This site on the archaeal sulfur reduction protein DsrE poses a problem of mixed chemistry. Lysines and arginines lie among glutamates and aspartates, with hydrophobic side chains scattered across the same helices, strands and loops. A binder, here a nanobody, has to cover nonpolar surface while compensating the polar groups that it takes out of water.

Target sequence: MFKEDLCLRKTLTIILYRGPYASQRVDVGLAIAEKALERGYGVNIFLYMDAVHAPKKGQMPRYFPNVGEKLRALAEKGARIRACSRCAAARGYVEEDAKDGVYPTSQYVDGVAIVNLRELGDWIKLSDKVIVI

Starting nanobody: QVQLVESGGGMVQPGGSLRLSCAASGFIFKVYAMSWVRRAPGKGPEWVSTITTGGKYKSYADSVKGRFTISRDNAKNTLYLQMNSLKPEDTALYYCANEDWRAPPYAYDHWGQGTQVTVSS

All structures and binding effects here are inferred by computation, and none is measured. Numbering is sequential along each chain rather than by an antibody scheme. Each round makes substitutions in the parent, the best binder so far. Target residues are marked as such, and all others belong to the binder.

## Round 1: I28T

The I28T variant, set against the starting design, is predicted to be a weaker binder. In CDR1, I28 rests against target V102 and P104. Threonine is smaller and more polar, so it probably suits this nonpolar patch less well, although the variant has no reliable pose in which to check.

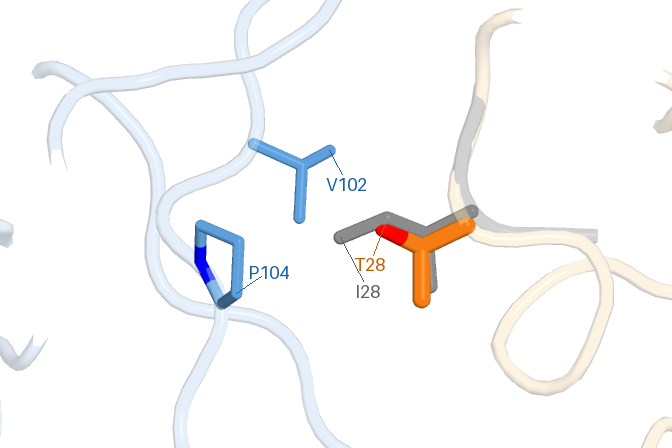
I28T beside target V102 and P104, with the old side chain gray, the new one orange and target residues blue. Dashes in these pictures mark polar contacts in a single prediction; the text follows the consensus of the predictions, so the two can differ.

## Round 2: T52S

Mutant T52S is classed as affinity-reducing in the prediction. T52 in CDR2 lies against target E76 and hydrogen-bonds to its backbone. The serine variant cannot be placed with confidence. Serine keeps the hydroxyl, which suggests that threonine's methyl group adds packing or orients the hydrogen bond.

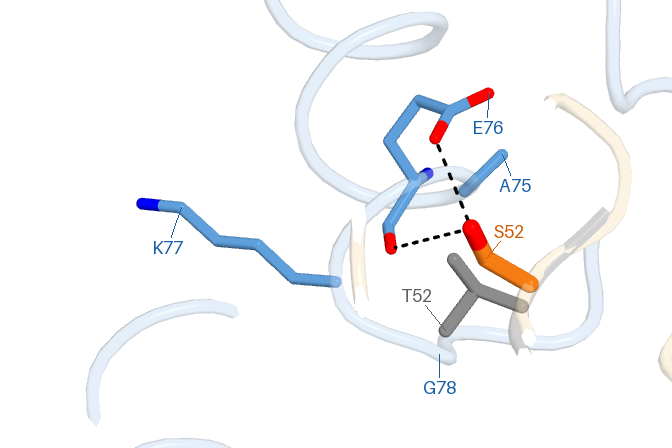
T52S with target A75, E76, K77 and G78.

## Round 3: R102K

There is reason to expect that R102K makes binding neither stronger nor weaker. R102 in CDR3 only grazes target R80, D122 and W123. Lysine does likewise and also brushes target E119, while F27 loses its contact with target D100. Exchanging one cation for another seems to matter little at so loose a contact, and the parent stays.

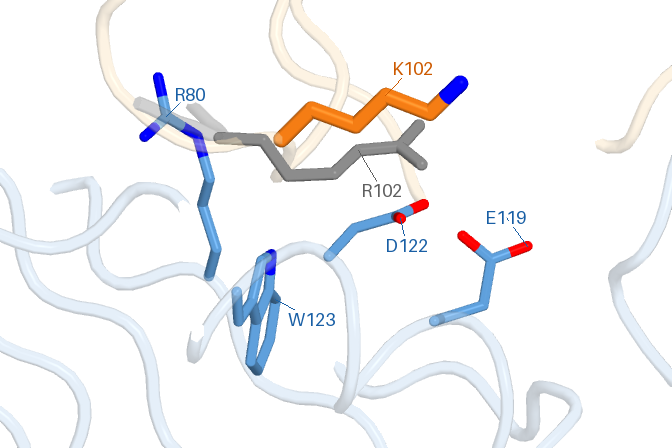
R102K with target R80, E119, D122 and W123.

## Round 4: G54Y and R102L

For G54Y with R102L, predicted binding deteriorates relative to the parent. The backbone of G54 in CDR2 hydrogen-bonds to target E76, and R102 sits at the edge of the interface. No dependable pose emerges for the variant. Tyrosine may strain a turn suited to glycine, but its effect cannot be separated from the loss of charge at 102.

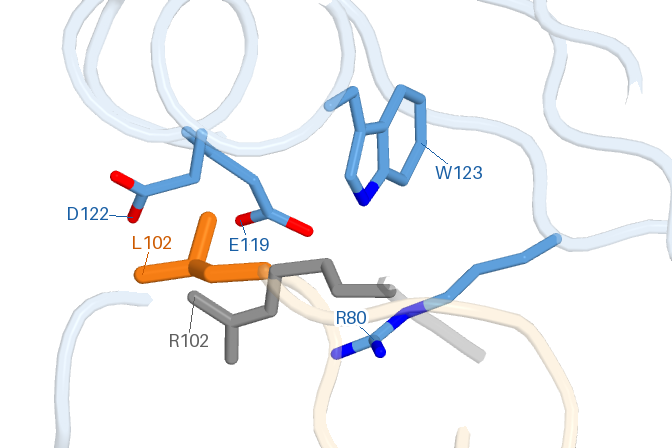
R102L laid onto the parent's pose, with target R80, E119, D122 and W123.

## Round 5: G26E

Introduced into the binder, G26E leaves the predicted affinity about the same. G26 in CDR1 skims target D100, and glutamate skims both target K99 and D100 without forming a salt bridge. Elsewhere, P105 gains contact with target G42. Position 26 appears too peripheral for the charge to count, and the substitution is not kept.

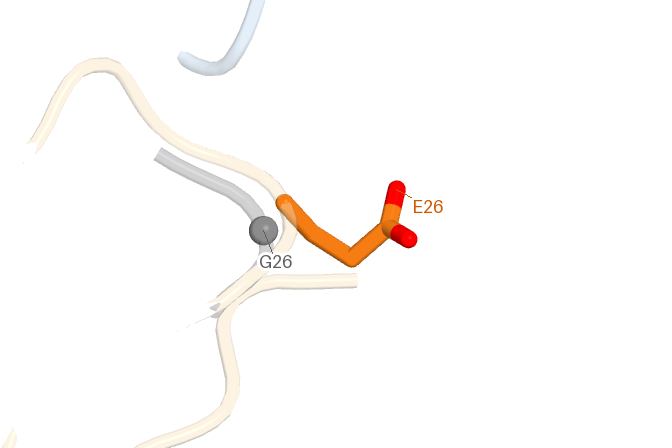
G26E, with no target residue close enough to be drawn.

## Round 6: K56I and Y108F

The variant carrying K56I and Y108F is modelled as a weaker binder than the parent. K56 in CDR2 hydrogen-bonds through its backbone to target E76, and Y108 in CDR3 leans on target L6. Both substitutions remove a polar group, but the variant's placement is uncertain and neither can be singled out.

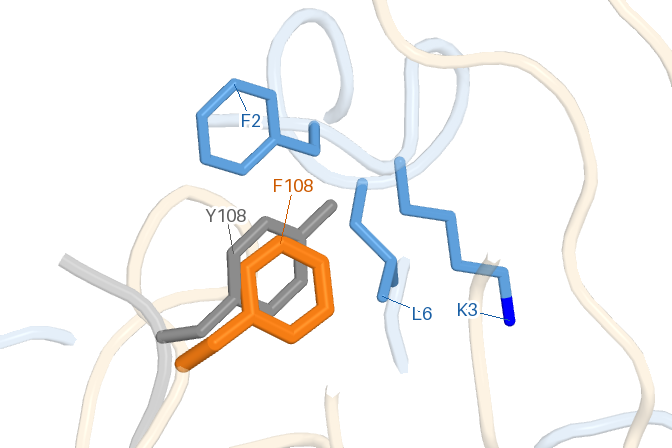
Y108F with target F2, K3 and L6.

## Round 7: W101T

Mutant W101T falls in the affinity-reducing class, as computed. W101 in CDR3 has only a glancing contact with target R80, and the variant has no trustworthy pose. So slight a contact does not explain the loss.

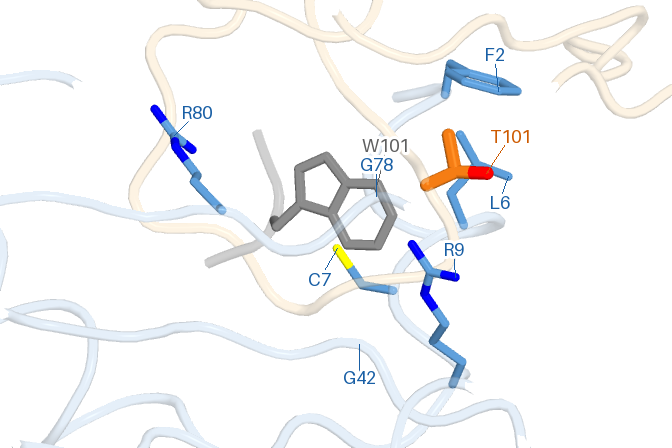
W101T laid onto the parent's pose, with target residues including F2, L6, R9 and R80.

## Round 8: T52H, D100Y and W101E

There is reason to expect that T52H, D100Y and W101E together make binding weaker. Histidine replaces the threonine that bonds to the backbone of target E76. In the parent's CDR3, binder D100 lightly meets target K3 and R80, and W101 grazes the same arginine. Size and charge change at once and the new contacts are unresolved, so the cause remains open.

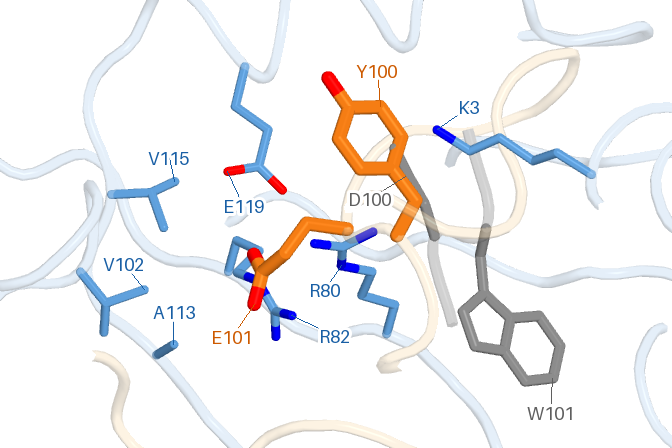
W101E and D100Y laid onto the parent's pose, with target residues including K3, R80 and R82.

## Round 9: Y57I

With Y57I, modelled binding deteriorates relative to the parent. Y57 in CDR2 lies along target E76 and K77, both in a helix. The variant cannot be positioned reliably. Isoleucine offers neither a flat ring nor a hydroxyl, and may therefore be a poor partner for this polar surface.

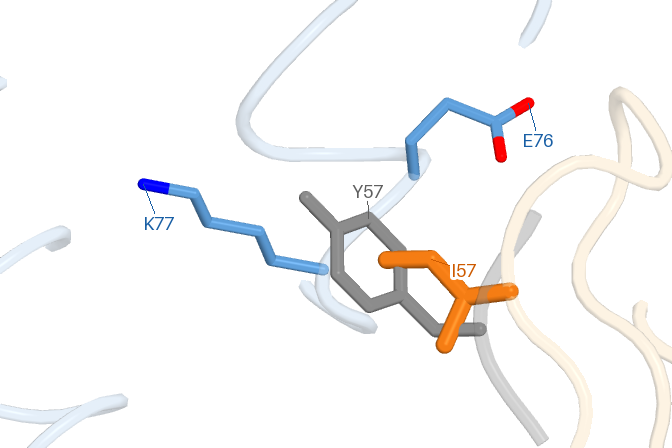
Y57I with target E76 and K77.

## Round 10: Y57F and Y106N

Introduced together, Y57F and Y106N compromise the predicted affinity. Phenylalanine keeps the ring that meets target E76 and K77 but drops its hydroxyl. Asparagine replaces a CDR3 ring that just reaches target K3. The variant yields no credible pose, and either change could be responsible.

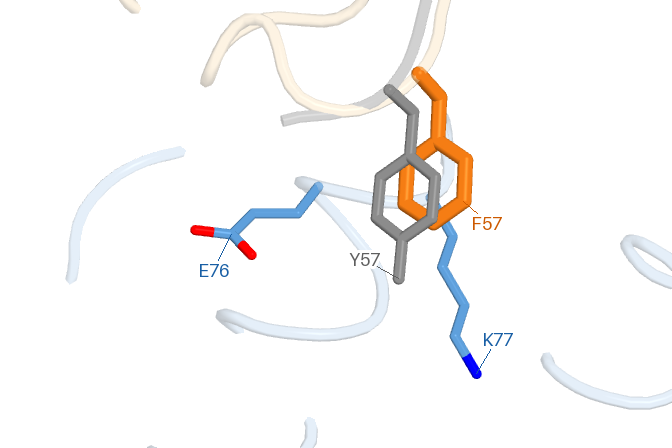
Y57F with target E76 and K77.

## Round 11: G54N

The G54N variant, set against the parent, is expected to be a weaker binder. Its pose is uncertain, so the fate of the backbone hydrogen bond to target E76 is unknown. Glycine allows backbone angles and close approaches that other residues resist, which could account for both this result and round 4. The starting design is still the parent.

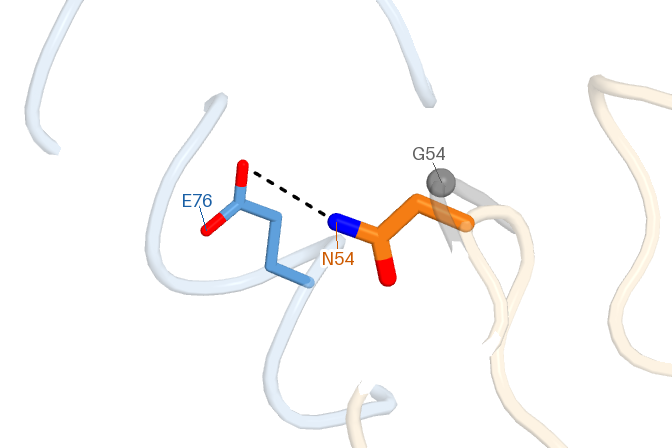
G54N with target E76.

## Round 12: T53V and Y57T

The double mutant T53V with Y57T is classed as affinity-enhancing in the prediction, and becomes the parent. In CDR2, T53 scarcely reaches target A75 and G111, whereas valine settles against both. T57 trades the ring's contacts with target E76 and K77 for a hydrogen bond to the backbone of target E76. Y108 leaves target L6.

A methyl in place of a hydroxyl at 53 plausibly suits its small nonpolar neighbours, and the new hydrogen bond may offset the lost ring. Neither substitution is tested alone.

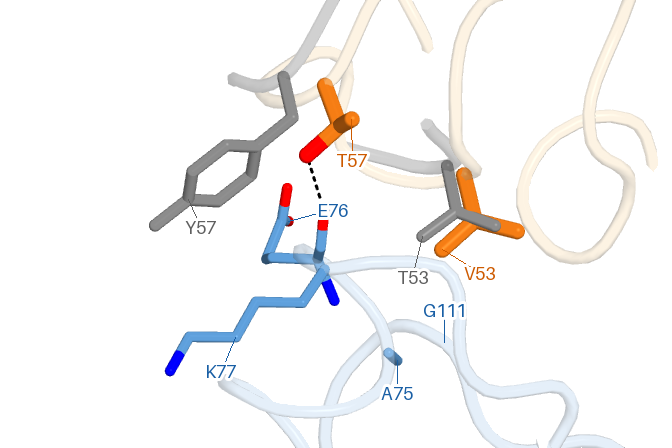
Y57T and T53V with target A75, E76, K77 and G111.

## Round 13: Y32H

There is reason to expect that Y32H makes binding stronger, and it is carried forward. Y32 in CDR1 presses on target V102, while the smaller histidine only brushes target R82 and V102. The pose shifts: E99 forms a salt bridge with target R82, binder D100 forms one with target R9, and framework R39 meets target F2.

In exchange, W101 loses a backbone hydrogen bond to target R80 and contact with target R82, and R102 leaves target E119. The benefit probably comes from the new pose and its charge pairing more than from histidine's own contacts.

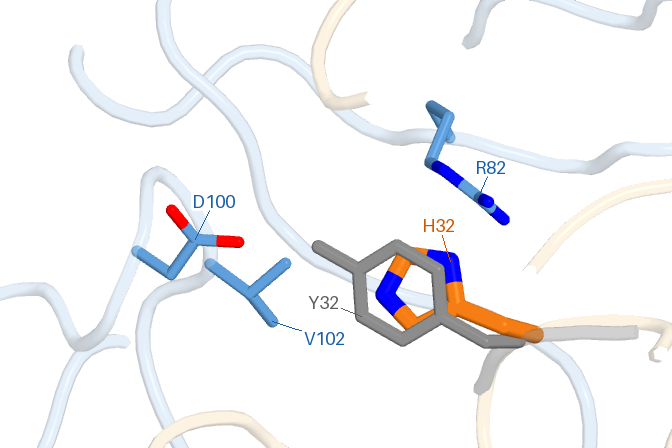
Y32H with target R82, D100 and V102.

## Round 14: Y106K

For Y106K, predicted binding improves relative to the parent, and the lysine is kept. Y106 rests on target K3, whereas K106 lies against target R80, bringing like charges close. That pairing hardly explains a gain, but the neighbouring CDR3 contacts also change. A103 gains a backbone hydrogen bond to target K3, and P104 meets target L126. Backbone bonds from P104 to target T11 and from P105 to target R80 disappear, as does P105's contact with target W123. The loop may simply fit better overall.

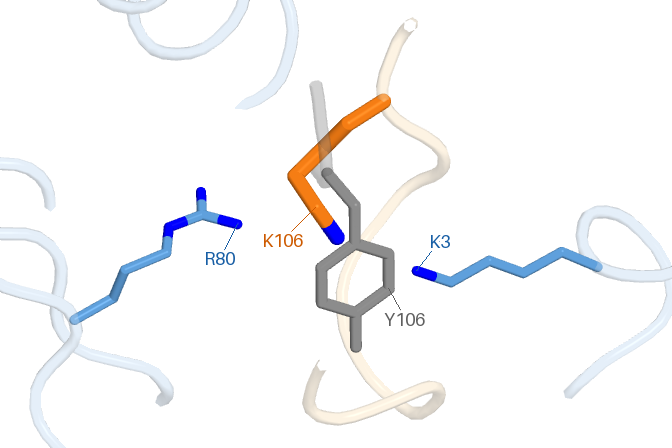
Y106K with target K3 and R80.

## Round 15: F27N

Introduced into the binder, F27N severely compromises the predicted affinity. The F27 ring in CDR1 lies against target D100. Asparagine instead contacts target K99 and makes a backbone hydrogen bond to target D100, and H32 gains a hydrogen bond to target R82.

However, I28 leaves target P104, V31 loses its backbone bond to target R82, and H110 loses its hydrogen bond to target D100. The phenyl ring may hold CDR1 in a shape that supports these contacts.

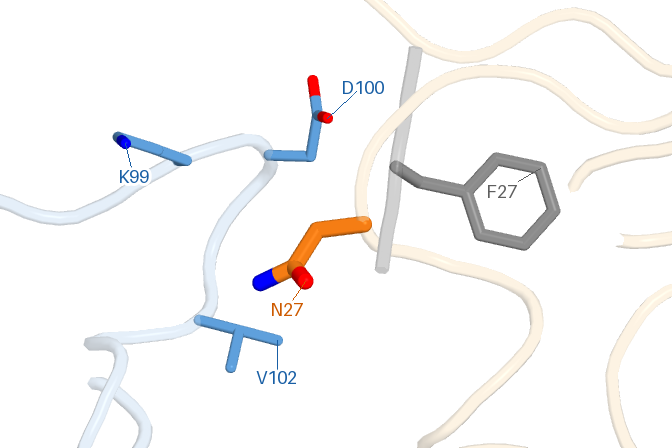
F27N with target K99, D100 and V102.

## Round 16: W101L

The W101L variant is predicted to be a far weaker binder than the parent. W101 now sits against target K3 and L6, while leucine only skims target L6 and C7. T52 gains contact with target G78, but P45 leaves target D5, E99 loses its salt bridge with target R82, and R102 loses its backbone pairing with target R9. Leucine seems to give up local packing without adequate compensation elsewhere, and the parent stays.

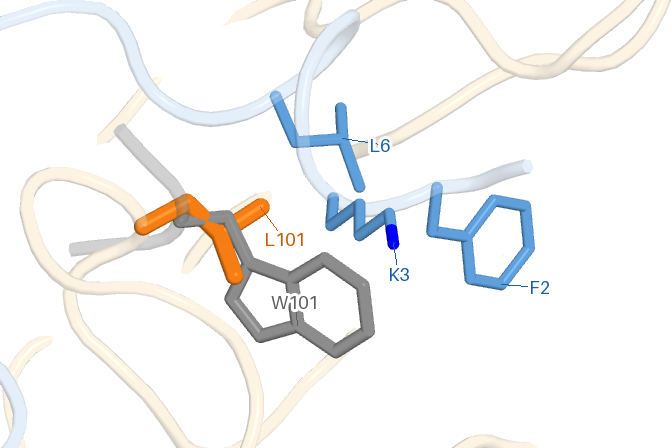
W101L with target F2, K3 and L6.

## Round 17: T57Y, W101T and Y108D

The triple mutant T57Y, W101T and Y108D is computed to be affinity-enhancing, and becomes the parent. The restored Y57 lies along target E76 and K77 in place of threonine's hydrogen bond. T101 only grazes target K3, L6 and L8. D108 replaces a ring resting on target E119 with a nearby like charge.

These local changes do not readily explain the gain. Elsewhere, framework V37 meets target L6, T52 meets target G78, and E99 gains a salt bridge with target K3 while losing that with target R82. I28 leaves target P104. The rearrangement may be what helps, but no single substitution can be credited. W101T alone is unfavorable in round 7, though in a different parent and pose.

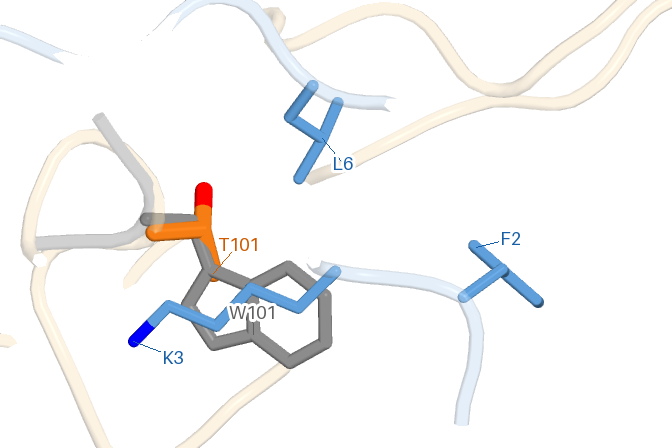
W101T with target F2, K3 and L6.

## Round 18: F27W and Y57L

There is reason to expect that F27W with Y57L makes binding far weaker. Tryptophan keeps only a marginal contact with target D100, where phenylalanine fits closely, and L57 retains target K77 but loses target E76.

I28 regains target P104, E99 switches from target K3 back to target R82, and R102 pairs backbones with target L8. T52 leaves target G78, and A103 loses its bond to target K3. Poorer fit at either substituted position could be the cause, and neither change is kept.

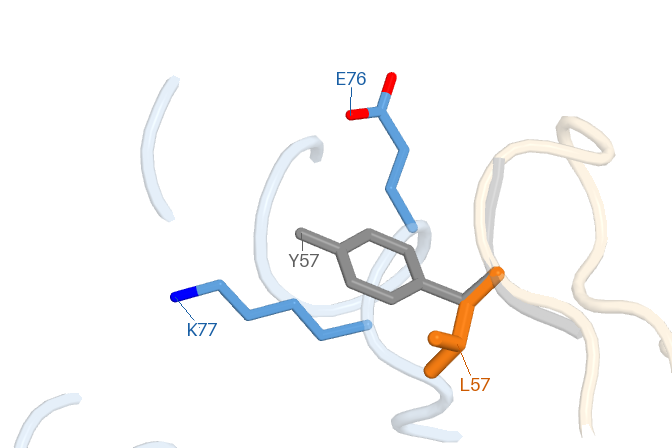
Y57L with target E76 and K77.

## The resulting design

The best design overall comes from round 17 and is predicted to bind far better than the start. It carries Y32H, T53V, W101T, Y106K and Y108D, and its interface is modelled with confidence.

Final sequence: QVQLVESGGGMVQPGGSLRLSCAASGFIFKVHAMSWVRRAPGKGPEWVSTITVGGKYKSYADSVKGRFTISRDNAKNTLYLQMNSLKPEDTALYYCANEDTRAPPKADDHWGQGTQVTVSS

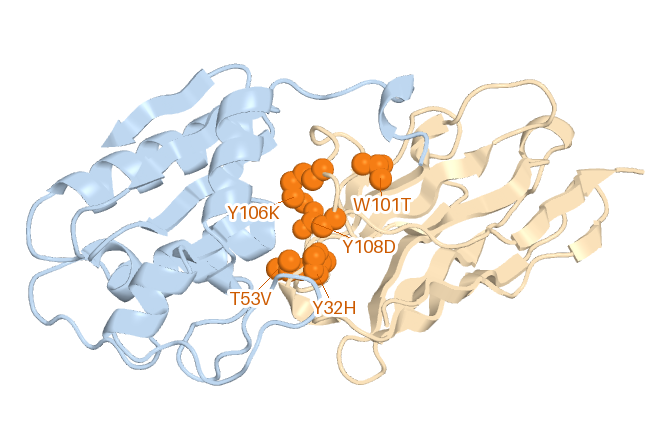
The whole final complex, with the target pale blue, the binder pale orange and side chains that differ from the start as orange spheres.

## What this target wants

In CDR1, the predictions favor phenylalanine at 27 against target D100 and a hydrophobic isoleucine at 28 against target V102. V31 adds a backbone bond to target R82, and histidine is preferred to tyrosine at 32. In CDR2, they favor threonine at 52, bonded to the backbone of target E76, and glycine at 54. A small nonpolar valine at 53 and either tyrosine or threonine at 57 appear in improved designs, though only in combined substitutions.

In CDR3, the favored design meets the target's basic residues with acids: E99 pairs with target K3 and R80, binder D100 with target R9, and D109 with target K3. The backbone from R102 to P104 bonds to target R9 and K3, and H110 bonds to target D100. Hydrophobic framework residues V37, P45, Y95 and W111 cover target F2 and L6. Lysine is favored at 106 despite a neighbouring like charge, while T101 and D108 are supported only together with Y57.

The predictions argue against replacing F27 or G54, shrinking I28 or T52, and putting leucine at 101 or a purely aliphatic side chain at 57. They favor judging each substitution by the whole interface, since the contacts that change often lie well away from the substituted residue.